Interviewer: A loop tryptophan stands out at this site on bacterial PurQ, a subunit of phosphoribosylformylglycinamidine synthase.

The target sequence is: MVKPIILRTAGTNCDLEIEWACLKAGATPSRVHVSSITSKKVNLLDYDILIIPGGFSYGDDLGAGKVLANEIMLKFGDLIEKFREKERPIIGICNGFQVLVKAKMLPFWNKQTASLVWNDSGRFEDRWVYLRVEKSISPFFRNMPDVVRFPVAHAEGKFILKDGVSLKKLEKNKQIVLRYVDPSGEISSYPYNPNGSISSIAGVCDESGLIVGMMPHPERAVLNVHKPDWLRNNAKDGYYSGFQFLKNVIEYCL

The starting minibinder, 63 residues long, is: EDLLDRELRASLEEVAELLGASDEEARAMWARYRRRSPGRSESRRGRIFARLLNEFIERVRRR

A model of the two together, with the target as the first chain:
């Protein structure tokens, strides 16, 4: 039985949605406060998948995800390294993506090559976006349509890279998992790219393909009825692409 | 400084570190923001900062 651990802090949101989807995919999820790991009440290595949900971890006073990223690196970085060495998936969604980038886990391990910064619009963006599912080294995007719709809700969603060499490396290694696109599947400007991310990148994986971060929320796009136009299109009840993503992560561990 | 300005300053400092900008370059960008932000709403300050941050990124990369 696959055992996801869903990390919680003050300000975490969407952890219940992730738990529900994992249960429906046949996993045994646990929602665990980070203090239980740092106090050793919970052993991270007893779990098969680490998921860092969205929210405003610790209020984000020092930048989105910075406090939690520092806590991970300083207090249980050795457990994370062992988790990675065992080839167990690590997933960061929205604030969780910000955490993984600032903890130097994405897009390259133990290097500061990226950040997630203020949106080009200067405001909180809250809407459904079109995403192209890229051909990548990550095994978690199988059996998904070429273009999907997930909601975004962020103020610091703009993905930037240190330099053009970093971008070329991501492209060569096929580490880009999702891009913001227009309804036809083509890269476009605002409002289709909601934040101004370089090369329209909405999600990346690391060099193993097993650490994945994305700004859009798959856990809020689990059912066909979640889609904004489902009634207009007479969509049937059932699972949507956010569920397929989480199911792929769980099935990888079987 | 209020909570928003502290967050914006932290974001600028992170970008400057990532891109290898000098302390002088970061302070100059912050000074431009501080000159334009008095009396503005949080929404307007966010937009001012975003524009200045993008100009800062472009300038640092061109060196």
């Amino acid at each position: 039985m696959v055992k996801p651990i869903i990390l919680r802090t003050a300000g975490t949101n969407c952890d219940l949605e992730i738990e529900w989807a994992c249960l429906k995919a046949g996993a045994t999820p646990s929602r665990v406060h980070v203090s239980s790991i740092t106090s050793k009440k919970v052993n991270l290595l007893d779990y098969d998948i680490l998921i860092i949900p969205g929210g405003f971890s610790y209020g984000d006073d020092l930048g989105a995800g910075k406090v939690l990223a520092n806590e991970i690196m300083l207090k249980f970085g050795d457990l994370i390294e062992k988790f990675r060495e065992k080839e167990r998936p690590i997933i960061g969604i929205c604030n969780g993506f910000q955490v993984l980038v600032k903890a130097k886990m994405l897009p390259f391990w133990n290097k500061q090559t990226a950040s997630l910064v203020w949106n080009d619009s200067g405001r909180f963006e809250d809407r459904w976006v079109y995403l192209r599912v890229e051909k990548s080294i990550s095994p978690f995007f199988r059996n998904m349509p070429d273009v999907v719709r997930f909601p975004v809700a962020h103020a610091e969603g703009k993905f930037i890279l240190k330099d053009g060499v970093s971008l070329k490396k991501l492209e060569k290694n096929k580490q880009i998992v999702l891009r913001y696109v227009d309804p036809s599947g083509e890269i476009s400007s605002y409002p289709y790219n909601p934040n101004g991310s370089i090369s329209s990148i909405a999600g990346v994986c690391d060099e193993s393909g097993l650490i994945v971060g994305m700004m859009p929320h798959p856990e809020r796009a689990v059912l066909n009825v979640h889609k904004p136009d489902w009634l207009r299109n007479n969509a049937k009840d059932g699972y949507y692409s956010g569920f397929q993503f989480l199911k792929n992560v769980i099935e990888y561990c079987l | 400084e209020d909570l928003l300005d502290r967050e914006l300053r932290a974001s600028l400092e992170e970008v400057a570190e990532l891109l290898g900008a000098s302390d002088e370059e970061a302070r100059a960008m912050w000074a431009r923001y501080r000159r334009r932000s008095p009396g503005r709403s949080e929404s307007r300050r966010g937009r001012i900062f975003a524009r200045l941050l993008n100009e800062f990124i472009e300038r640092v990369r061109r060196r």

How do they meet?

Designer: Every structure and binding effect discussed here is computed rather than measured. The target's Trp118 lies against Leu4 and Leu8 of the binder's first helix and Phe49 of its third. Binder Glu14 forms a salt bridge with target Lys102, and binder Asn54 hydrogen-bonds to target Asp120 and Lys158.

Interviewer: True or false: relative to the starting design, L18A would favor binding.

Designer: False; it is predicted to disfavor binding strongly. Binder Leu18, in the first helix, nestles among target Gln112, Thr113, Ala114, Ile160 and Lys162. Alanine probably leaves that space unfilled, though the mutant cannot be placed reliably.

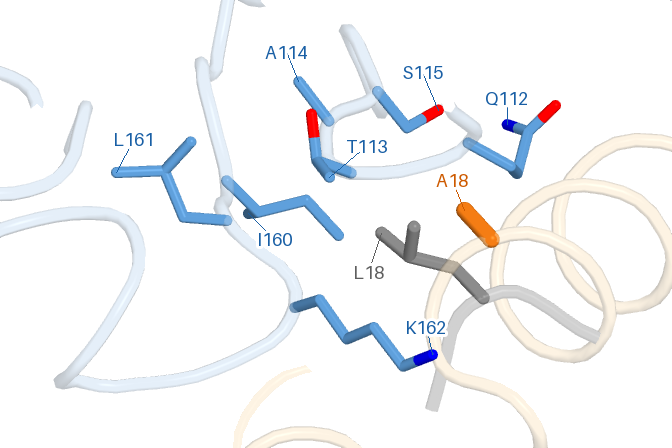
L18A is shown with the old side chain gray, the new one orange and target residues blue, including Ala114, Ile160 and Lys162. These views use one predicted model apiece and draw its polar contacts as dashes; only those that persist from model to model count as bonds in the text.

Interviewer: Does S11T make this a weaker binder?

Designer: Yes, much weaker, by prediction. Binder Ser11, in the first helix, only grazes target Val117, Trp118 and Glu156. Threonine settles against Val117, but binder Ala10 and Glu14 lose their packing, suggesting that the extra methyl displaces the helix.

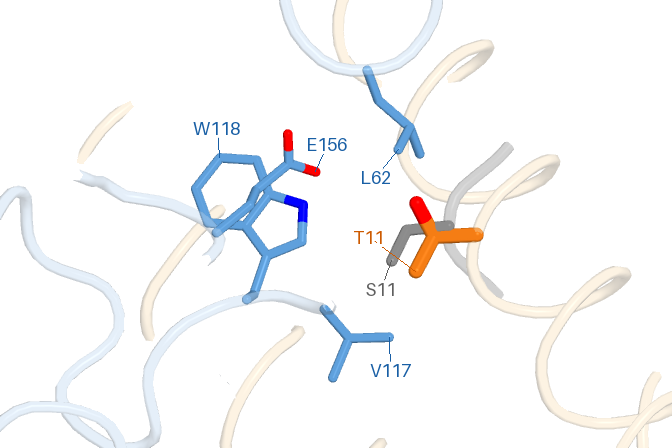
S11T is shown near target Val117, Trp118 and Glu156.

Interviewer: Will the target be bound less tightly after A50I?

Designer: Yes, far less tightly in the model. Binder Ala50, in the third helix, rests on target Asp120. Isoleucine meets target Trp118 instead, while binder Leu4, Ala10 and Glu14 lose interactions, perhaps because its bulk shifts the binder.

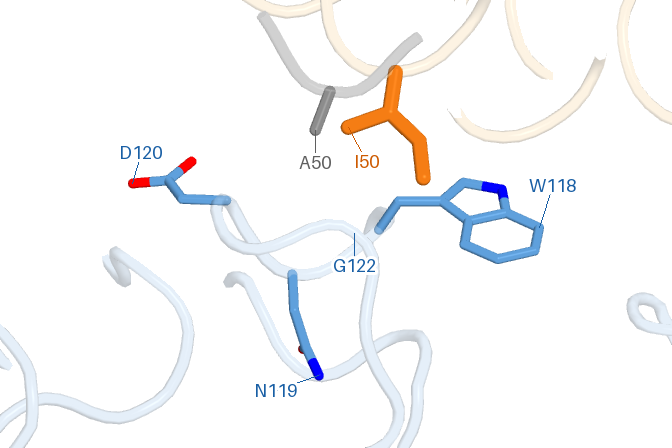
A50I appears beside target Trp118 and Asp120.

Interviewer: Would L18Y disrupt binding?

Designer: Yes, severe disruption is predicted. No trustworthy arrangement emerges to compare with leucine's fit around target Ala114 and Ile160. Since alanine also fares badly, this pocket seems to need a medium-sized aliphatic side chain.

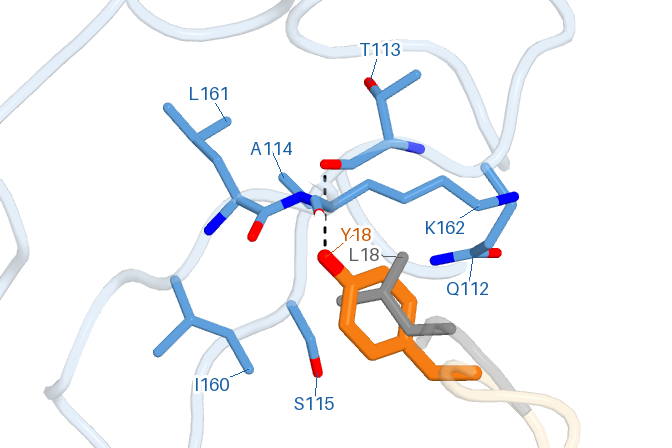
L18Y is drawn among target Gln112, Ala114, Ile160 and Lys162.

Interviewer: Is S11Y favorable or unfavorable for binding?

Designer: Very unfavorable, as computed. Tyrosine turns serine's glancing contacts into packing and hydrogen-bonds to target Glu156 and the Trp118 backbone. Yet binder Leu4, Ala10 and Glu14 lose contacts. As with threonine, a larger residue seems to gain at its neighbors' expense.

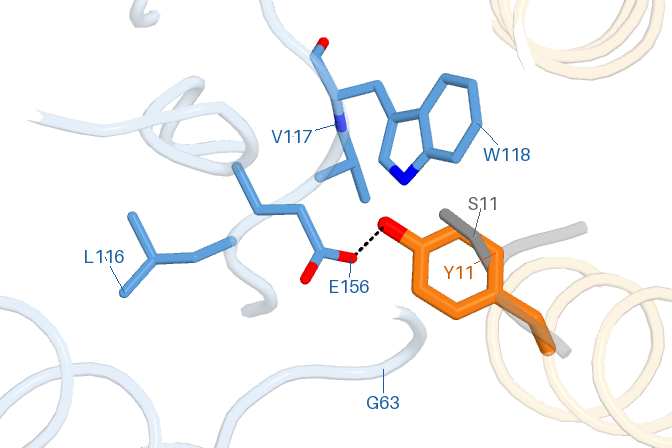
S11Y is shown with target Val117, Trp118 and Glu156.

Interviewer: Would L3Y help or hurt the interaction?

Designer: Neither, really; predicted binding is about the same. Binder Leu3, early in the first helix, brushes target Asp61, whereas tyrosine hydrogen-bonds to the backbone of target Gly59. That bond may merely replace one to water, and the edit is not kept.

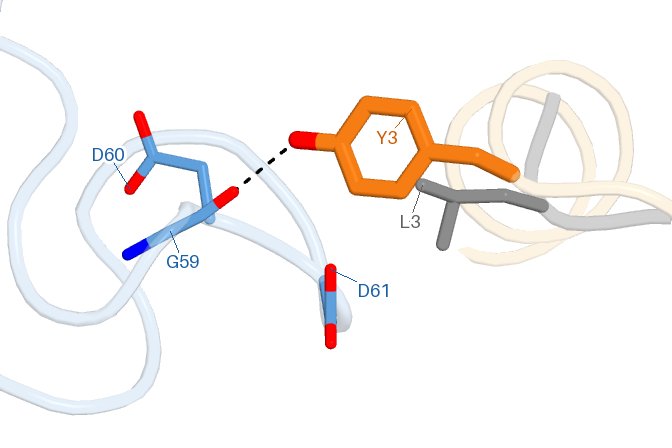
L3Y appears near target Gly59, Asp60 and Asp61.

Interviewer: True or false: A50E would favor binding.

Designer: False; modelled binding is far worse, with no dependable placement. Where alanine touches target Asp120, glutamate would add both bulk and a like charge, and either could be responsible.

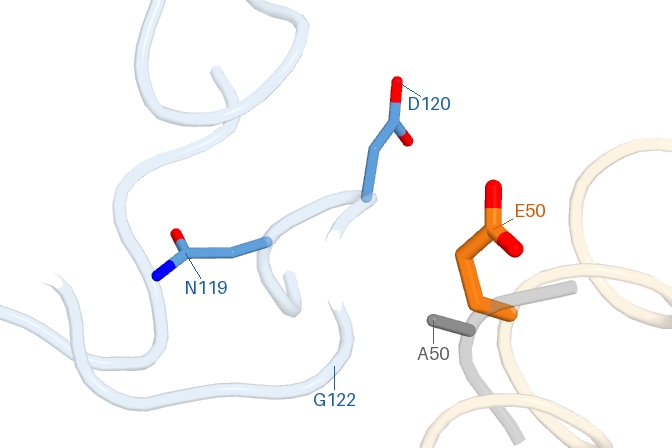
A50E is drawn beside target Asn119, Asp120 and Gly122.

Interviewer: Does A50L make the binder weaker?

Designer: Yes, it is expected to be much weaker, and its position on the target is uncertain. Leucine is uncharged, so the simplest reading of all three replacements is that there is little room beside target Asp120.

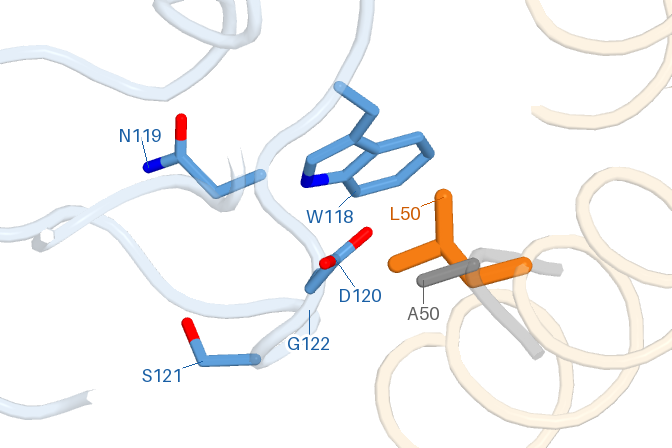
A50L is shown against the target loop from Trp118 to Gly122.

Interviewer: Will the target be held less tightly after L8Y?

Designer: No, about equally tightly, by prediction. Leucine and tyrosine both lie against target Trp118, so either apparently offers enough nonpolar surface. Binder Glu14 loses its packing with target Ser115, and leucine stays.

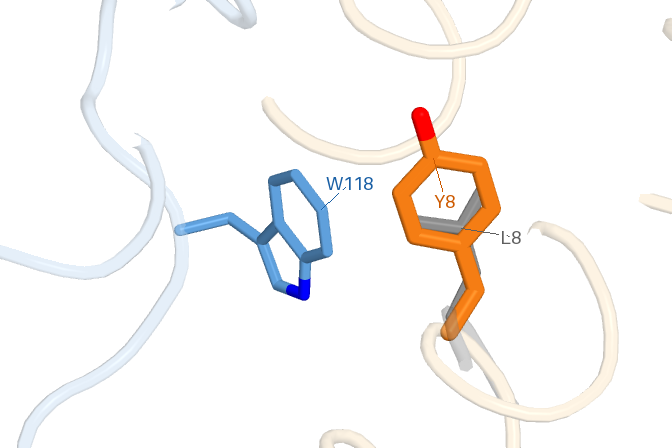
L8Y appears next to target Trp118.

Interviewer: Would L8R disrupt binding?

Designer: Yes, computed binding weakens. Arginine still reaches target Trp118, but binder Leu4 loses hold of that ring. A charge may suit this nonpolar cluster less well than leucine or tyrosine does.

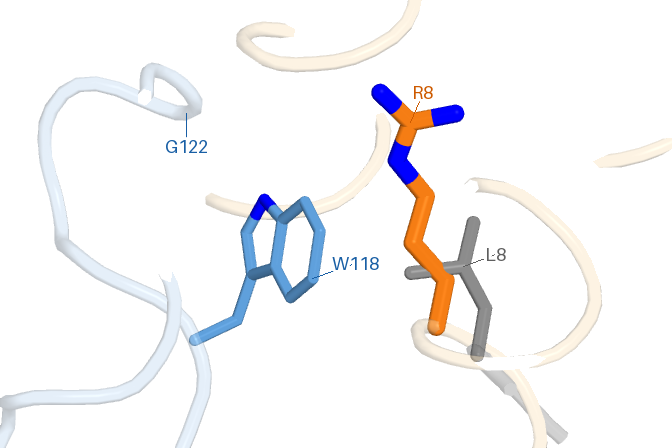
L8R is drawn with target Trp118.

Interviewer: Is G46N favorable or unfavorable?

Designer: Unfavorable in the prediction. Binder Gly46, in the third helix, skims target Gly122. Asparagine presses against both Gly122 and Trp118, while binder Glu14 loses packing with target Ser115. Having no side chain may let the helix sit closer to this loop.

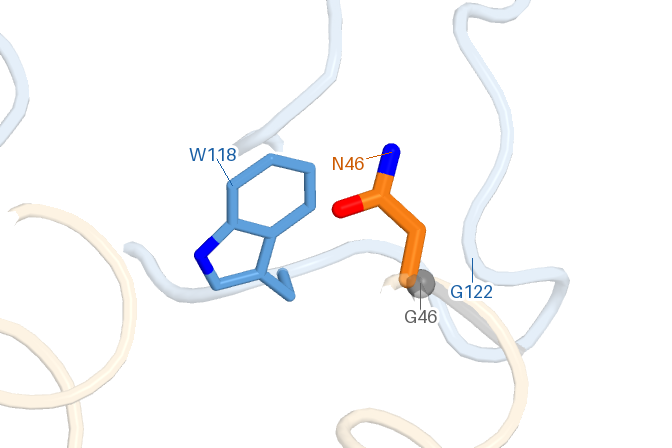
G46N is shown near target Trp118 and Gly122.

Interviewer: Would L19V help or hurt?

Designer: It is predicted to hurt. Binder Leu19, in the first helix, leans on target Lys162, which the shorter valine scarcely reaches. Binder Arg61 gains a hydrogen bond to that lysine's backbone, but binder Ala10 and Glu14 lose packing. Leucine's length probably matters.

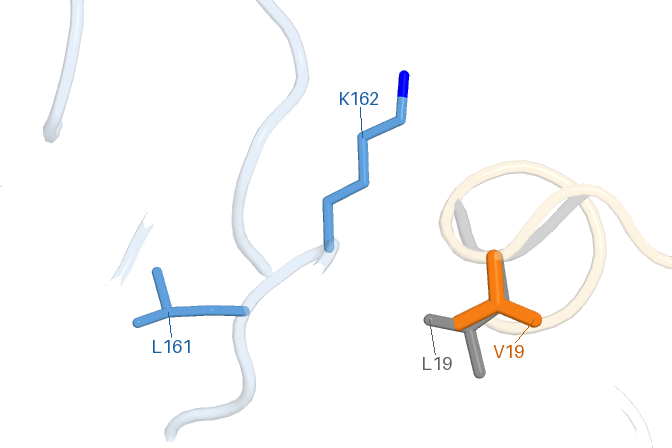
L19V appears beside target Leu161 and Lys162.

Interviewer: True or false: relative to the best design so far, still the original, A10G would favor binding.

Designer: True, by prediction, and the edit is carried forward. Binder Ala10's contact with target Leu62 disappears, but binder Ser11 now hydrogen-bonds to target Glu156 and the Trp118 backbone, and the backbone of binder Gly46 bonds to Trp118. Glycine usually costs helix stability, but removing the methyl may allow closer seating.

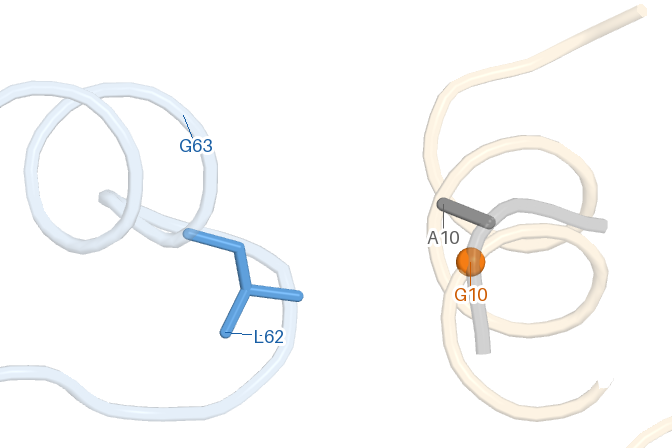
A10G is drawn near target Leu62 and Gly63.

Interviewer: Does adding V15L make that design a weaker binder?

Designer: Yes, weaker in the model. Both side chains reach from the first helix to target Val117 and Ile160, but binder Leu18 now loses Ile160. The larger residue may crowd its neighbor.

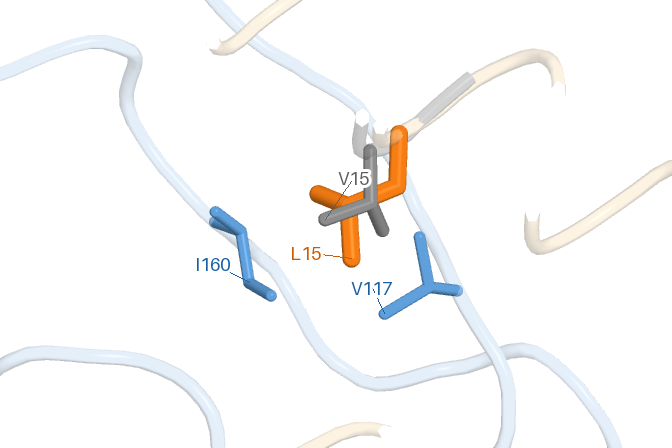
V15L is shown with target Val117 and Ile160.

Interviewer: Will the target be bound less tightly if the A10G design takes L4W?

Designer: Yes, less tightly, as computed. Tryptophan keeps leucine's contact with target Trp118, but binder Ser11 loses its hydrogen bonds there and to target Glu156. The big ring plausibly disturbs the close fit.

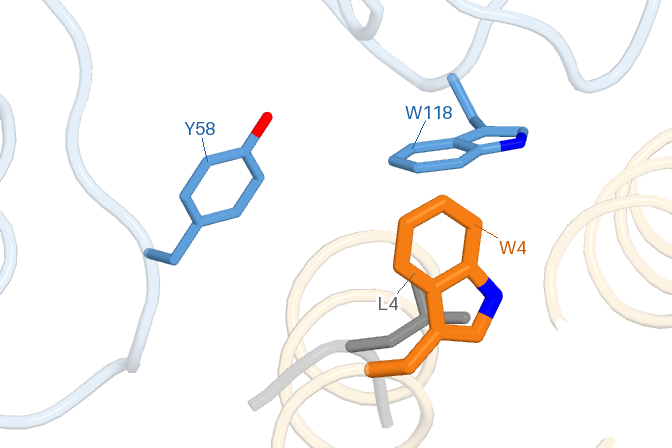
L4W appears beside target Tyr58 and Trp118.

Interviewer: Would E14D disrupt binding by the best design so far?

Designer: No, it is predicted to enhance binding, and it is kept. Binder Glu14's salt bridge with target Lys102 gives way to faint contact with target Lys102, Ser115 and Val117, and binder Val15 loses target Ile160. These contacts do not explain the gain.

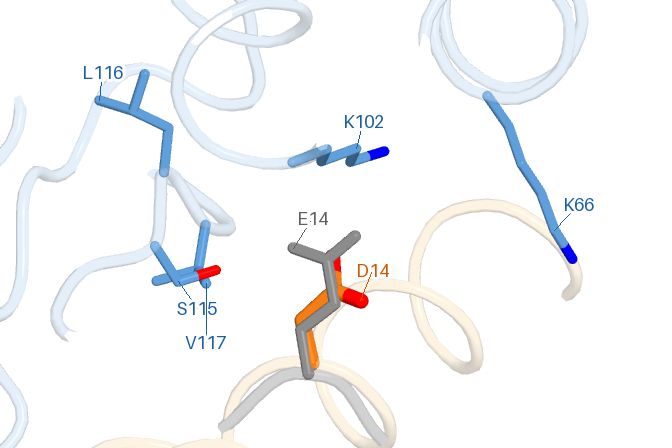
E14D is drawn near target Lys102, Ser115 and Val117.

Interviewer: Which design is best overall?

Designer: A10G+E14D, which has a confidently modelled interface and far better predicted binding than the start.

Its sequence is: EDLLDRELRGSLEDVAELLGASDEEARAMWARYRRRSPGRSESRRGRIFARLLNEFIERVRRR

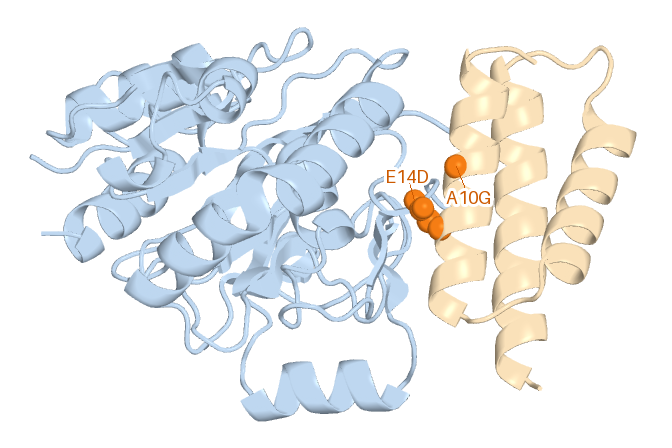
The whole complex shows the target in pale blue and the binder in pale orange, with A10G+E14D marked by orange spheres.

Interviewer: What does this target want from a binder?

Designer: The predictions favor two nonpolar anchors. Binder Leu4, Leu8 and Phe49 gather around target Trp118, with tyrosine tolerated at position 8. Binder Leu18 fills the pocket around target Ala114 and Ile160, while binder Val15 and Leu19 cover target Val117 and Lys162.

They also favor hydrogen bonds from binder Ser11 to target Trp118 and Glu156. Binder Asn54 and Arg61 supply others, although they, like Phe49, are untested by edits. Small residues are preferred nearby on the binder: glycine at 10 and 46, alanine at 50, and aspartate over glutamate at 14.

On the binder, the predictions argue against enlarging positions 4, 11, 15, 46 or 50, resizing Leu18, shortening Leu19 or putting arginine at 8. A new contact is worth little if the rest of the interface must give way to make room for it.